Shaping a minibinder against a CarD-like domain

A tyrosine on a β-strand, with a leucine-bearing loop nearby, marked this site on the CarD-like/TRCF RNAP-interacting domain-containing protein from Jeotgalibaca. The starting binder, 74 residues long, laid its first strand along that target strand and its first helix against the loop. All structures and effects on binding described here were computed, not measured.

Target: MYQVEDYIIYGNEGVCQIEAIEMLDLLKSGKEKAYYVLQPVYRNGTVYTPVDTKVFMRHVITEEAANDLIDQMPSIRAEASGPTNASILKNKYTAAIQENNATDLIQLIKSIYKKAAIAQEKNKKMGQTDKFFLRKSEDLLYGELAVALDMPRNRVRDHVEQRLADLARK

Starting binder: MEDLIELIEELLQKIAKELKRNPDDMEVSIVVDEERDEDGKVVAIEITIYVFFDGNGRYIKMSKKYYLFHRELR

Predicted starting complex, target first:
């Protein structure tokens, strides 16, 4: 299904490129298994995972799909409320990221910003759990968009803002 | 590199012994993070191993970080 040089989303690692497919006997069982060798795009490291892994994998979205996703960002609804217990909140956010869906990431990001705006009206700061998962979710989203749009990740936010501003003038 | 593979294999053998399971019954995914100095040399690696058991989606996660010493160049 996946080929060498493909860009893919792998579980919570985010965007990786398939560097190789290798036959390895990592468990010293006497039987070699086929592994993807993945290179994370935005950090130094390597992932070895069986070609039949149960970890979530999919291709990075196309440029067309990325542009469509950006255009629909304003219409994605934020959730108004959530758990107040930090442990339960962390589990909810972790589960949402594990869905590995760009629309779900946008919903999560918008929900955290909405929660932060409500907290500011009450003179409260954004919680540490919210800060951590906002950064993680934005890194994942902008990383995928950067690859799909063939631009540096640090240019994606400005590109998105400009495209949405252009749309709003209509 | 073969040194990295040897570290992975050593760690997996410890995990398999601790779990008392046949290696053929385990699905293993390995995530390696590298820290590099200004010259691009690897100074630390962190190996995270996810062990999945067939048919239920549960996993065990184990991590170990190795610091690598480099010769003085000057």
């Amino acid at each position: 299904m996946y080929q060498v040089e493909d860009y893919i989303i792998y579980g919570n690692e985010g965007v990786c490129q398939i560097e190789a497919i290798e036959m390895l006997d990592l468990l010293k069982s006497g039987k070699e298994k086929a592994y993807y060798v993945l290179q994370p795009v935005y950090r130094n490291g390597t992932v070895y995972t069986p070609v039949d892994t149960k970890v979530f994998m999919r291709h990075v979205i196309t440029e067309e799909a990325a542009n469509d996703l950006i255009d629909q960002m304003p219409s994605i609804r934020a959730e108004a409320s959530g758990p107040t217990n930090a442990s339960i909140l962390k589990n909810k956010y972790t589960a949402a990221i594990q869905e590995n869906n760009a629309t779900d990431l946008i919903q999560l990001i918008k929900s955290i910003y909405k929660k932060a705006a409500i907290a500011q009206e009450k003179n409260k700061k954004m919680g540490q759990t919210d800060k951590f998962f906002l950064r993680k979710s934005e890194d994942l989203l902008y990383g995928e968009l950067a690859v799909a749009l063939d631009m540096p990740r640090n240019r994606v936010r400005d590109h998105v803002e400009q495209r949405l501003a252009d749309l709003a003038r209509k | 590199m073969e040194d990295l593979i040897e570290l992975i294999e050593e760690l997996l053998q410890k995990i398999a012994k601790e779990l008392k399971r046949n290696p053929d019954d385990m699905e293993v995914s390995i995530v390696v993070d590298e820290e590099r100095d200004e010259d691009g040399k690897v100074v630390a690696i962190e190996i995270t191993i996810y062990v999945f058991f067939d048919g239920n989606g549960r996993y065990i996660k184990m991590s170990k970080k190795y610091y690598l010493f480099h010769r003085e160049l000057r």

Each trial made swaps in the binder and was compared with the working design, the best up to that point.

1. E27K, V28A and F52L changed strand residues. E27 had hydrogen-bonded to target T53 and K54, V28 had touched target L27, and F52 target V55. The variant ranked far lower. K27 formed a salt bridge with target D52, but the hydrogen bonds vanished and the smaller side chains lost their former partners, which together probably outweighed it.

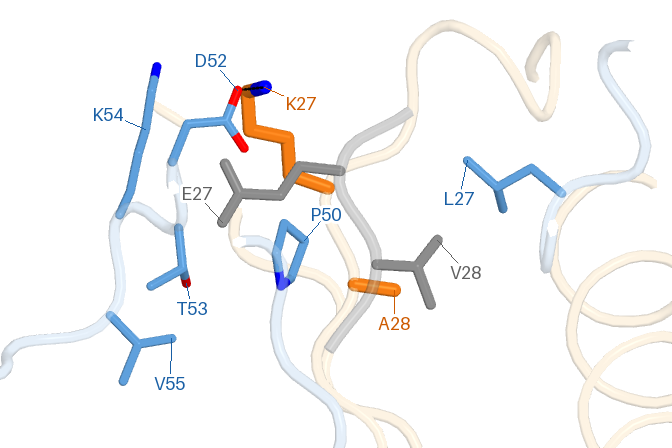
E27K and V28A near target L27, D52, T53 and K54, with old side chains gray, new ones orange and target residues blue. The close-ups each come from a single predicted structure, whose polar contacts are dashed; the text counts only contacts that most of the models share.

2. I30V shortened a side chain lying against target Y48, while G57D changed a loop residue without steady target contact. Binding was predicted to strengthen, and both swaps were kept. V30 preserved the packing and backbone pairing with Y48, and D57 made no lasting contact. Binder S29 gained a hydrogen bond to target T53, perhaps reflecting better seating of the strand.

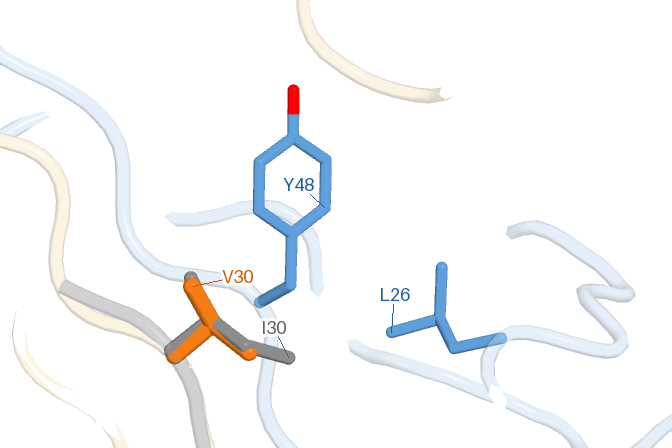
I30V beside target L26 and Y48.

3. V30I, V32A and F52L came next. V30 had paired with target Y48, V32 with target T46 and R43 through its backbone, and F52 had contacted target K54 and V55. This ranked lower. The bond to R43 and contact with V55 disappeared, as did binder S29's bond to target T53, suggesting a looser fit.

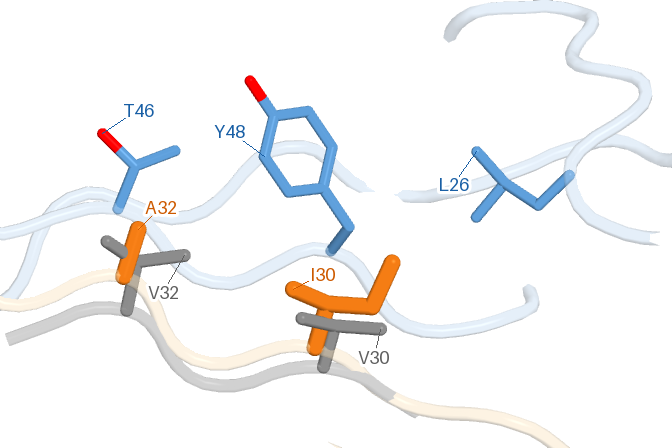
V30I and V32A with target L26, T46 and Y48.

4. I5V, V28T and V32S altered helix residue I5, which touched target Y48, V28, which touched target L27, and the strand-pairing V32. The changes were predicted to weaken binding. S32 added a hydrogen bond to the target T46 backbone, but V5 and T28 only grazed the target. Lost nonpolar contact plausibly cost more than the bond supplied.

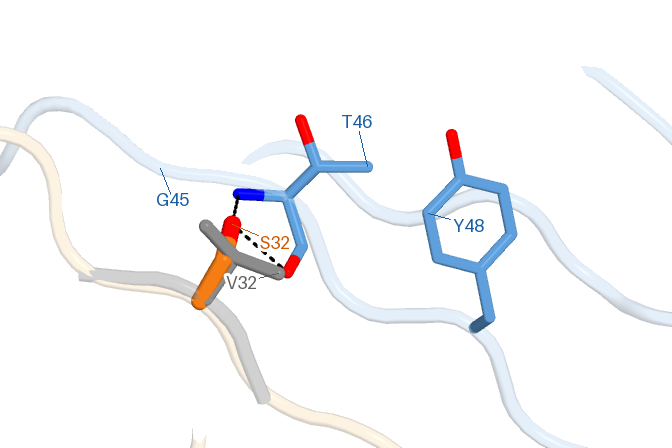
V32S beside target G45, T46 and Y48.

5. S29D replaced a serine hydrogen-bonded to target Y10, T49 and T53, and N56E a loop residue that brushed target K54. The pair ranked higher and was carried forward. D29 retained those bonds and also reached target V55, whereas E56 had no steady partner. A short carboxylate accepts hydrogen bonds well from clustered hydroxyls, making D29 the likelier contributor, though it was not tested alone.

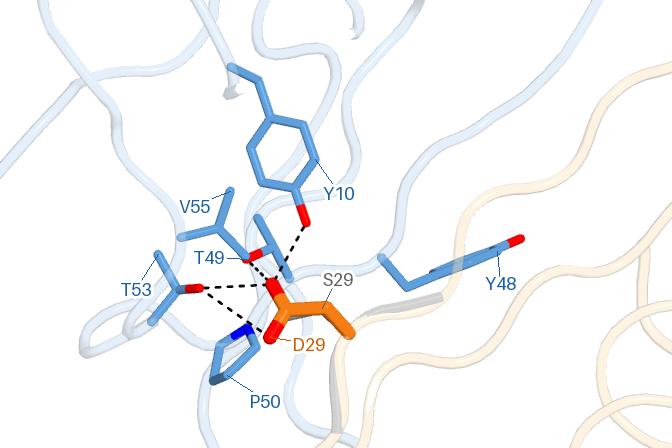
S29D among target Y10, T49, T53 and V55.

6. I5L and I8V changed helix isoleucines that both rested against target L26 and Y48. Predicted binding weakened. L5 met target S29 instead, and V8 only skimmed target L27. The isoleucines' shape and reach apparently suited the nonpolar patch they had covered.

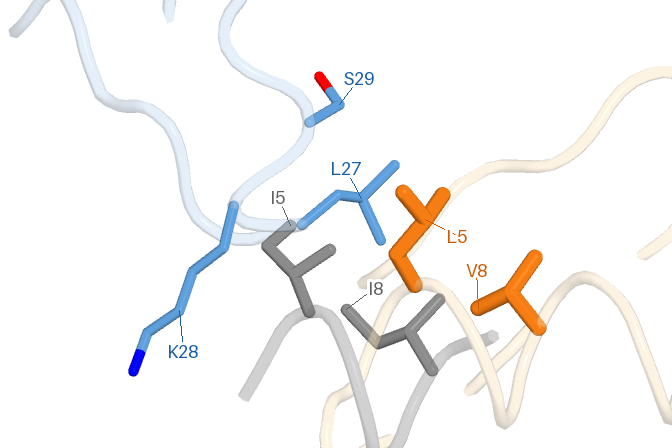
I5L and I8V near target L27, K28 and S29, with the old binder laid onto the new pose.

7. E9Q, D33N and R36L each removed a charge. E9 had formed a salt bridge with target K28, D33 another with target R43, and R36 had leaned on target N44. The result ranked higher and became the working design. Q9 hydrogen-bonded to the target D25 backbone, N33 to R43, and L36 stayed against N44. Neutral hydrogen bonds may have served better than salt bridges here, but no single swap could be credited.

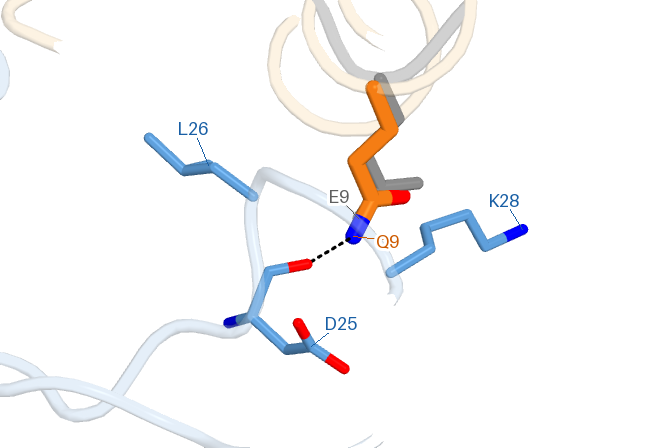
E9Q with target D25, L26 and K28.

8. Q9R, D29W and L36N replaced the contacts to the target D25 backbone, the target hydroxyl cluster and target N44, respectively. Predicted binding weakened sharply. R9 kept its predecessor's contacts and N36 hydrogen-bonded to N44, but W29 touched target Y10, T49 and V55 without hydrogen bonding. Covering hydroxyls with a bulky ring was the likeliest cost.

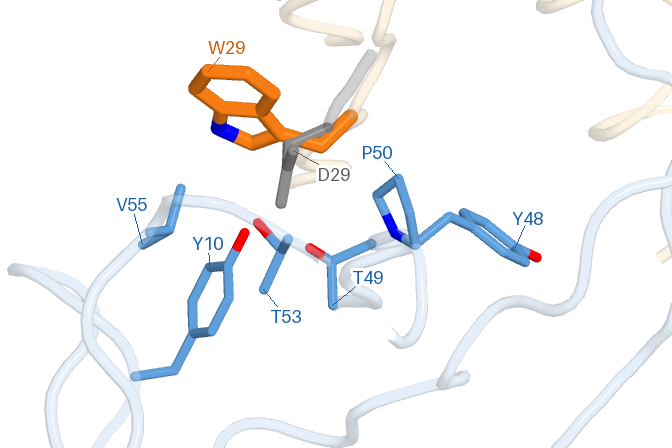
D29W against target Y10, T49, T53 and V55.

9. I8T and E27D altered I8, which lay against target L26 and Y48, and E27, by now salt-bridged to target K33 and touching target P50. This variant ranked far lower. D27 kept the bridge and stayed near the like-charged target D52, but left P50. T8 hardly reached L26, and binder I5 and Q9 also lost contacts, suggesting that the helix needed a larger nonpolar anchor.

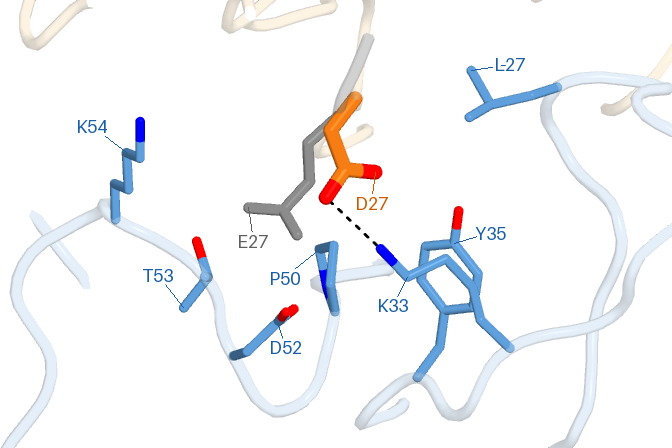
E27D near target K33, P50 and D52.

10. Q9M and L12F changed helix residues facing the target loop, where Q9 had contacted D25, L26 and K28, and L12 had touched L26 and L27. The design ranked lower. The binder adopted a different pose, with both new residues on target L27. A lost hydrogen bond or the added bulk may have displaced it.

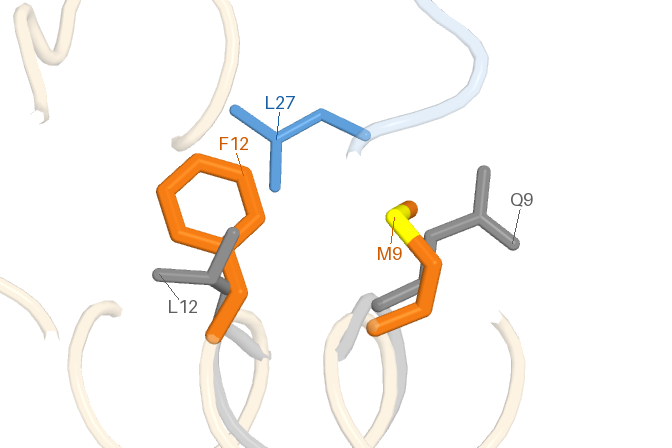
Q9M and L12F by target L27, with the old binder laid onto the new pose.

11. M26R, D29E and L36E changed strand residues that had met target L27, the hydroxyl cluster and target N44, respectively. They were predicted to weaken binding greatly. R26 lost steady contact, E36 only brushed N44, and E29 bonded to target Y10 alone. Glutamate was probably too long for the cluster, although the other losses may also have mattered.

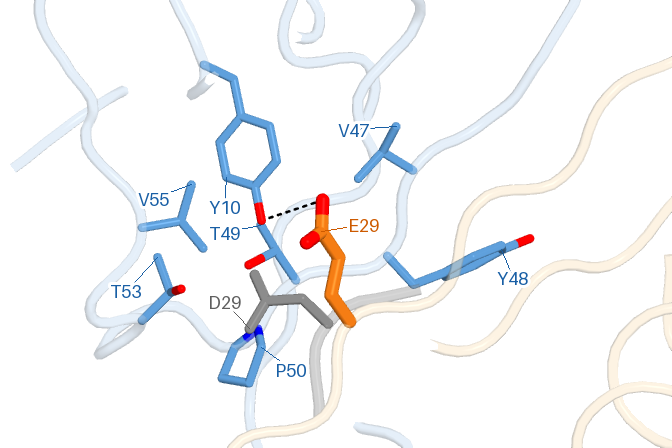
D29E with target Y10, T49 and T53.

12. Q9E, L12M and E27A revisited Q9 and L12 at the target loop and E27 at target K33. The combination ranked lower. E9 traded the bond to the target D25 backbone for a salt bridge with target K28, M12 lost target L26, and A27 scarcely met K33. A poorer fit to the loop was a plausible cause.

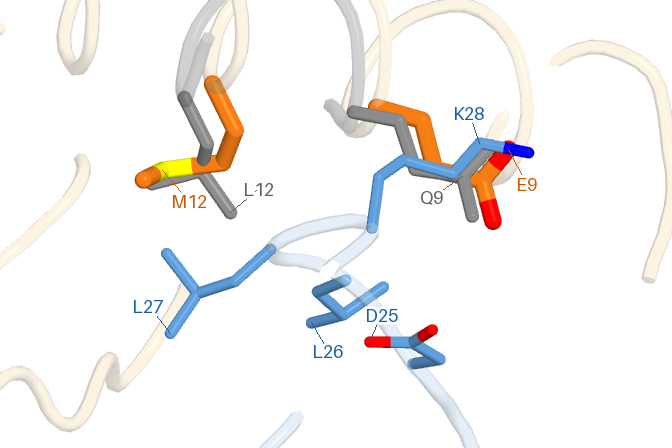
Q9E and L12M along target D25, L26, L27 and K28.

13. L12I and E27T replaced the leucine touching target L26 and L27 and the glutamate bridging to target K33. The ranking was essentially unchanged, so the working design stayed. I12 held both leucines, while T27 gave up the bridge. Relief from repulsion by target D52, or binder V28's new contacts with the loop, may have compensated.

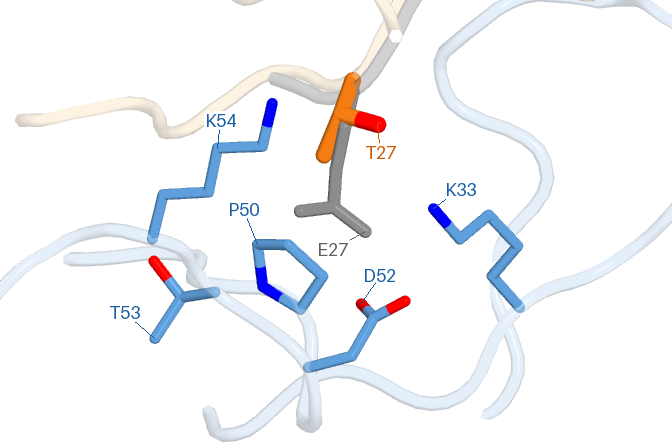
E27T near target K33, P50 and D52.

14. L12I and E27S changed the same residues, at the target's loop leucines and K33. This ranked about level with the working design and was not adopted. I12 again kept both contacts, and S27 only grazed target K33 and P50, suggesting that the salt bridge was dispensable in this setting.

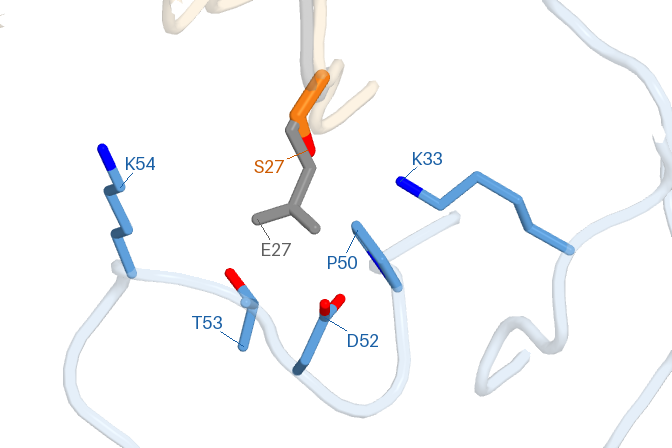
E27S near target K33, P50 and D52.

15. Q9E and Y67D changed the glutamine bonded to the target D25 backbone and a third-strand tyrosine without steady target contact. The swaps were predicted to weaken binding. E9 again salt-bridged to target K28 and lost the backbone bond, which glutamate cannot donate. That loss may explain the result, but D67, though it made no steady contact, could have affected the binder's fold.

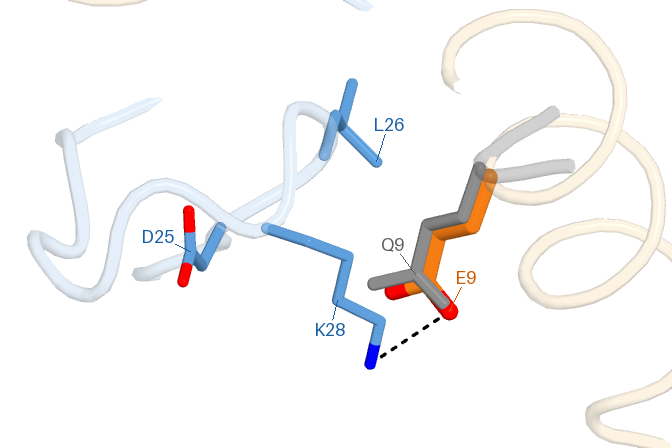
Q9E beside target D25, L26 and K28.

The best design came from trial 7 and carried I30V, G57D, S29D, N56E, E9Q, D33N and R36L. It ranked far higher than the start, with a confidently predicted interface.

Final binder: MEDLIELIQELLQKIAKELKRNPDDMEVDVVVNEELDEDGKVVAIEITIYVFFDGEDRYIKMSKKYYLFHRELR

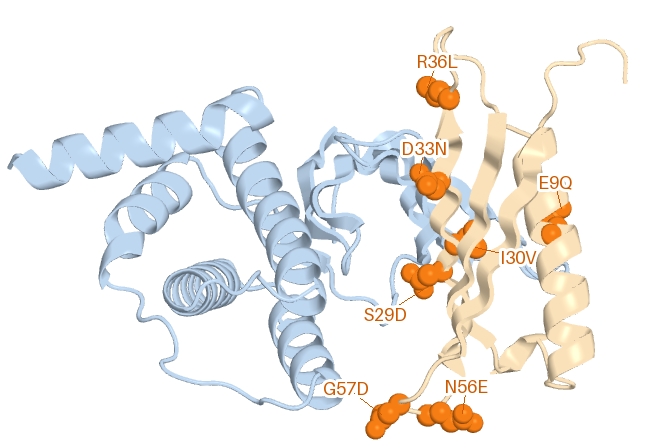
The final complex, with the target pale blue, the binder pale orange and side chains that differ from the start as orange spheres.

Since swaps always came in groups, preferences at single positions remained inferences. The predictions favored a binder strand pairing through V30, V32 and E34 with target Y48, T46 and N44. Beside it, they favored a short hydrogen-bond acceptor, D29, for target Y10, T49 and T53, with N33 at target R43, L36 at target N44 and the aromatic F52 at target K54 and V55. On the helix, they favored isoleucines at 5 and 8 over target L26 and Y48, leucine or isoleucine at 12, and glutamine at 9 for the target loop's backbone. Binder position 27 tolerated serine or threonine alongside I12. The changes to avoid, by these predictions, were shrinking the nonpolar anchors, placing longer or bulkier residues at 29, and trading the backbone hydrogen bond at 9 for a salt bridge.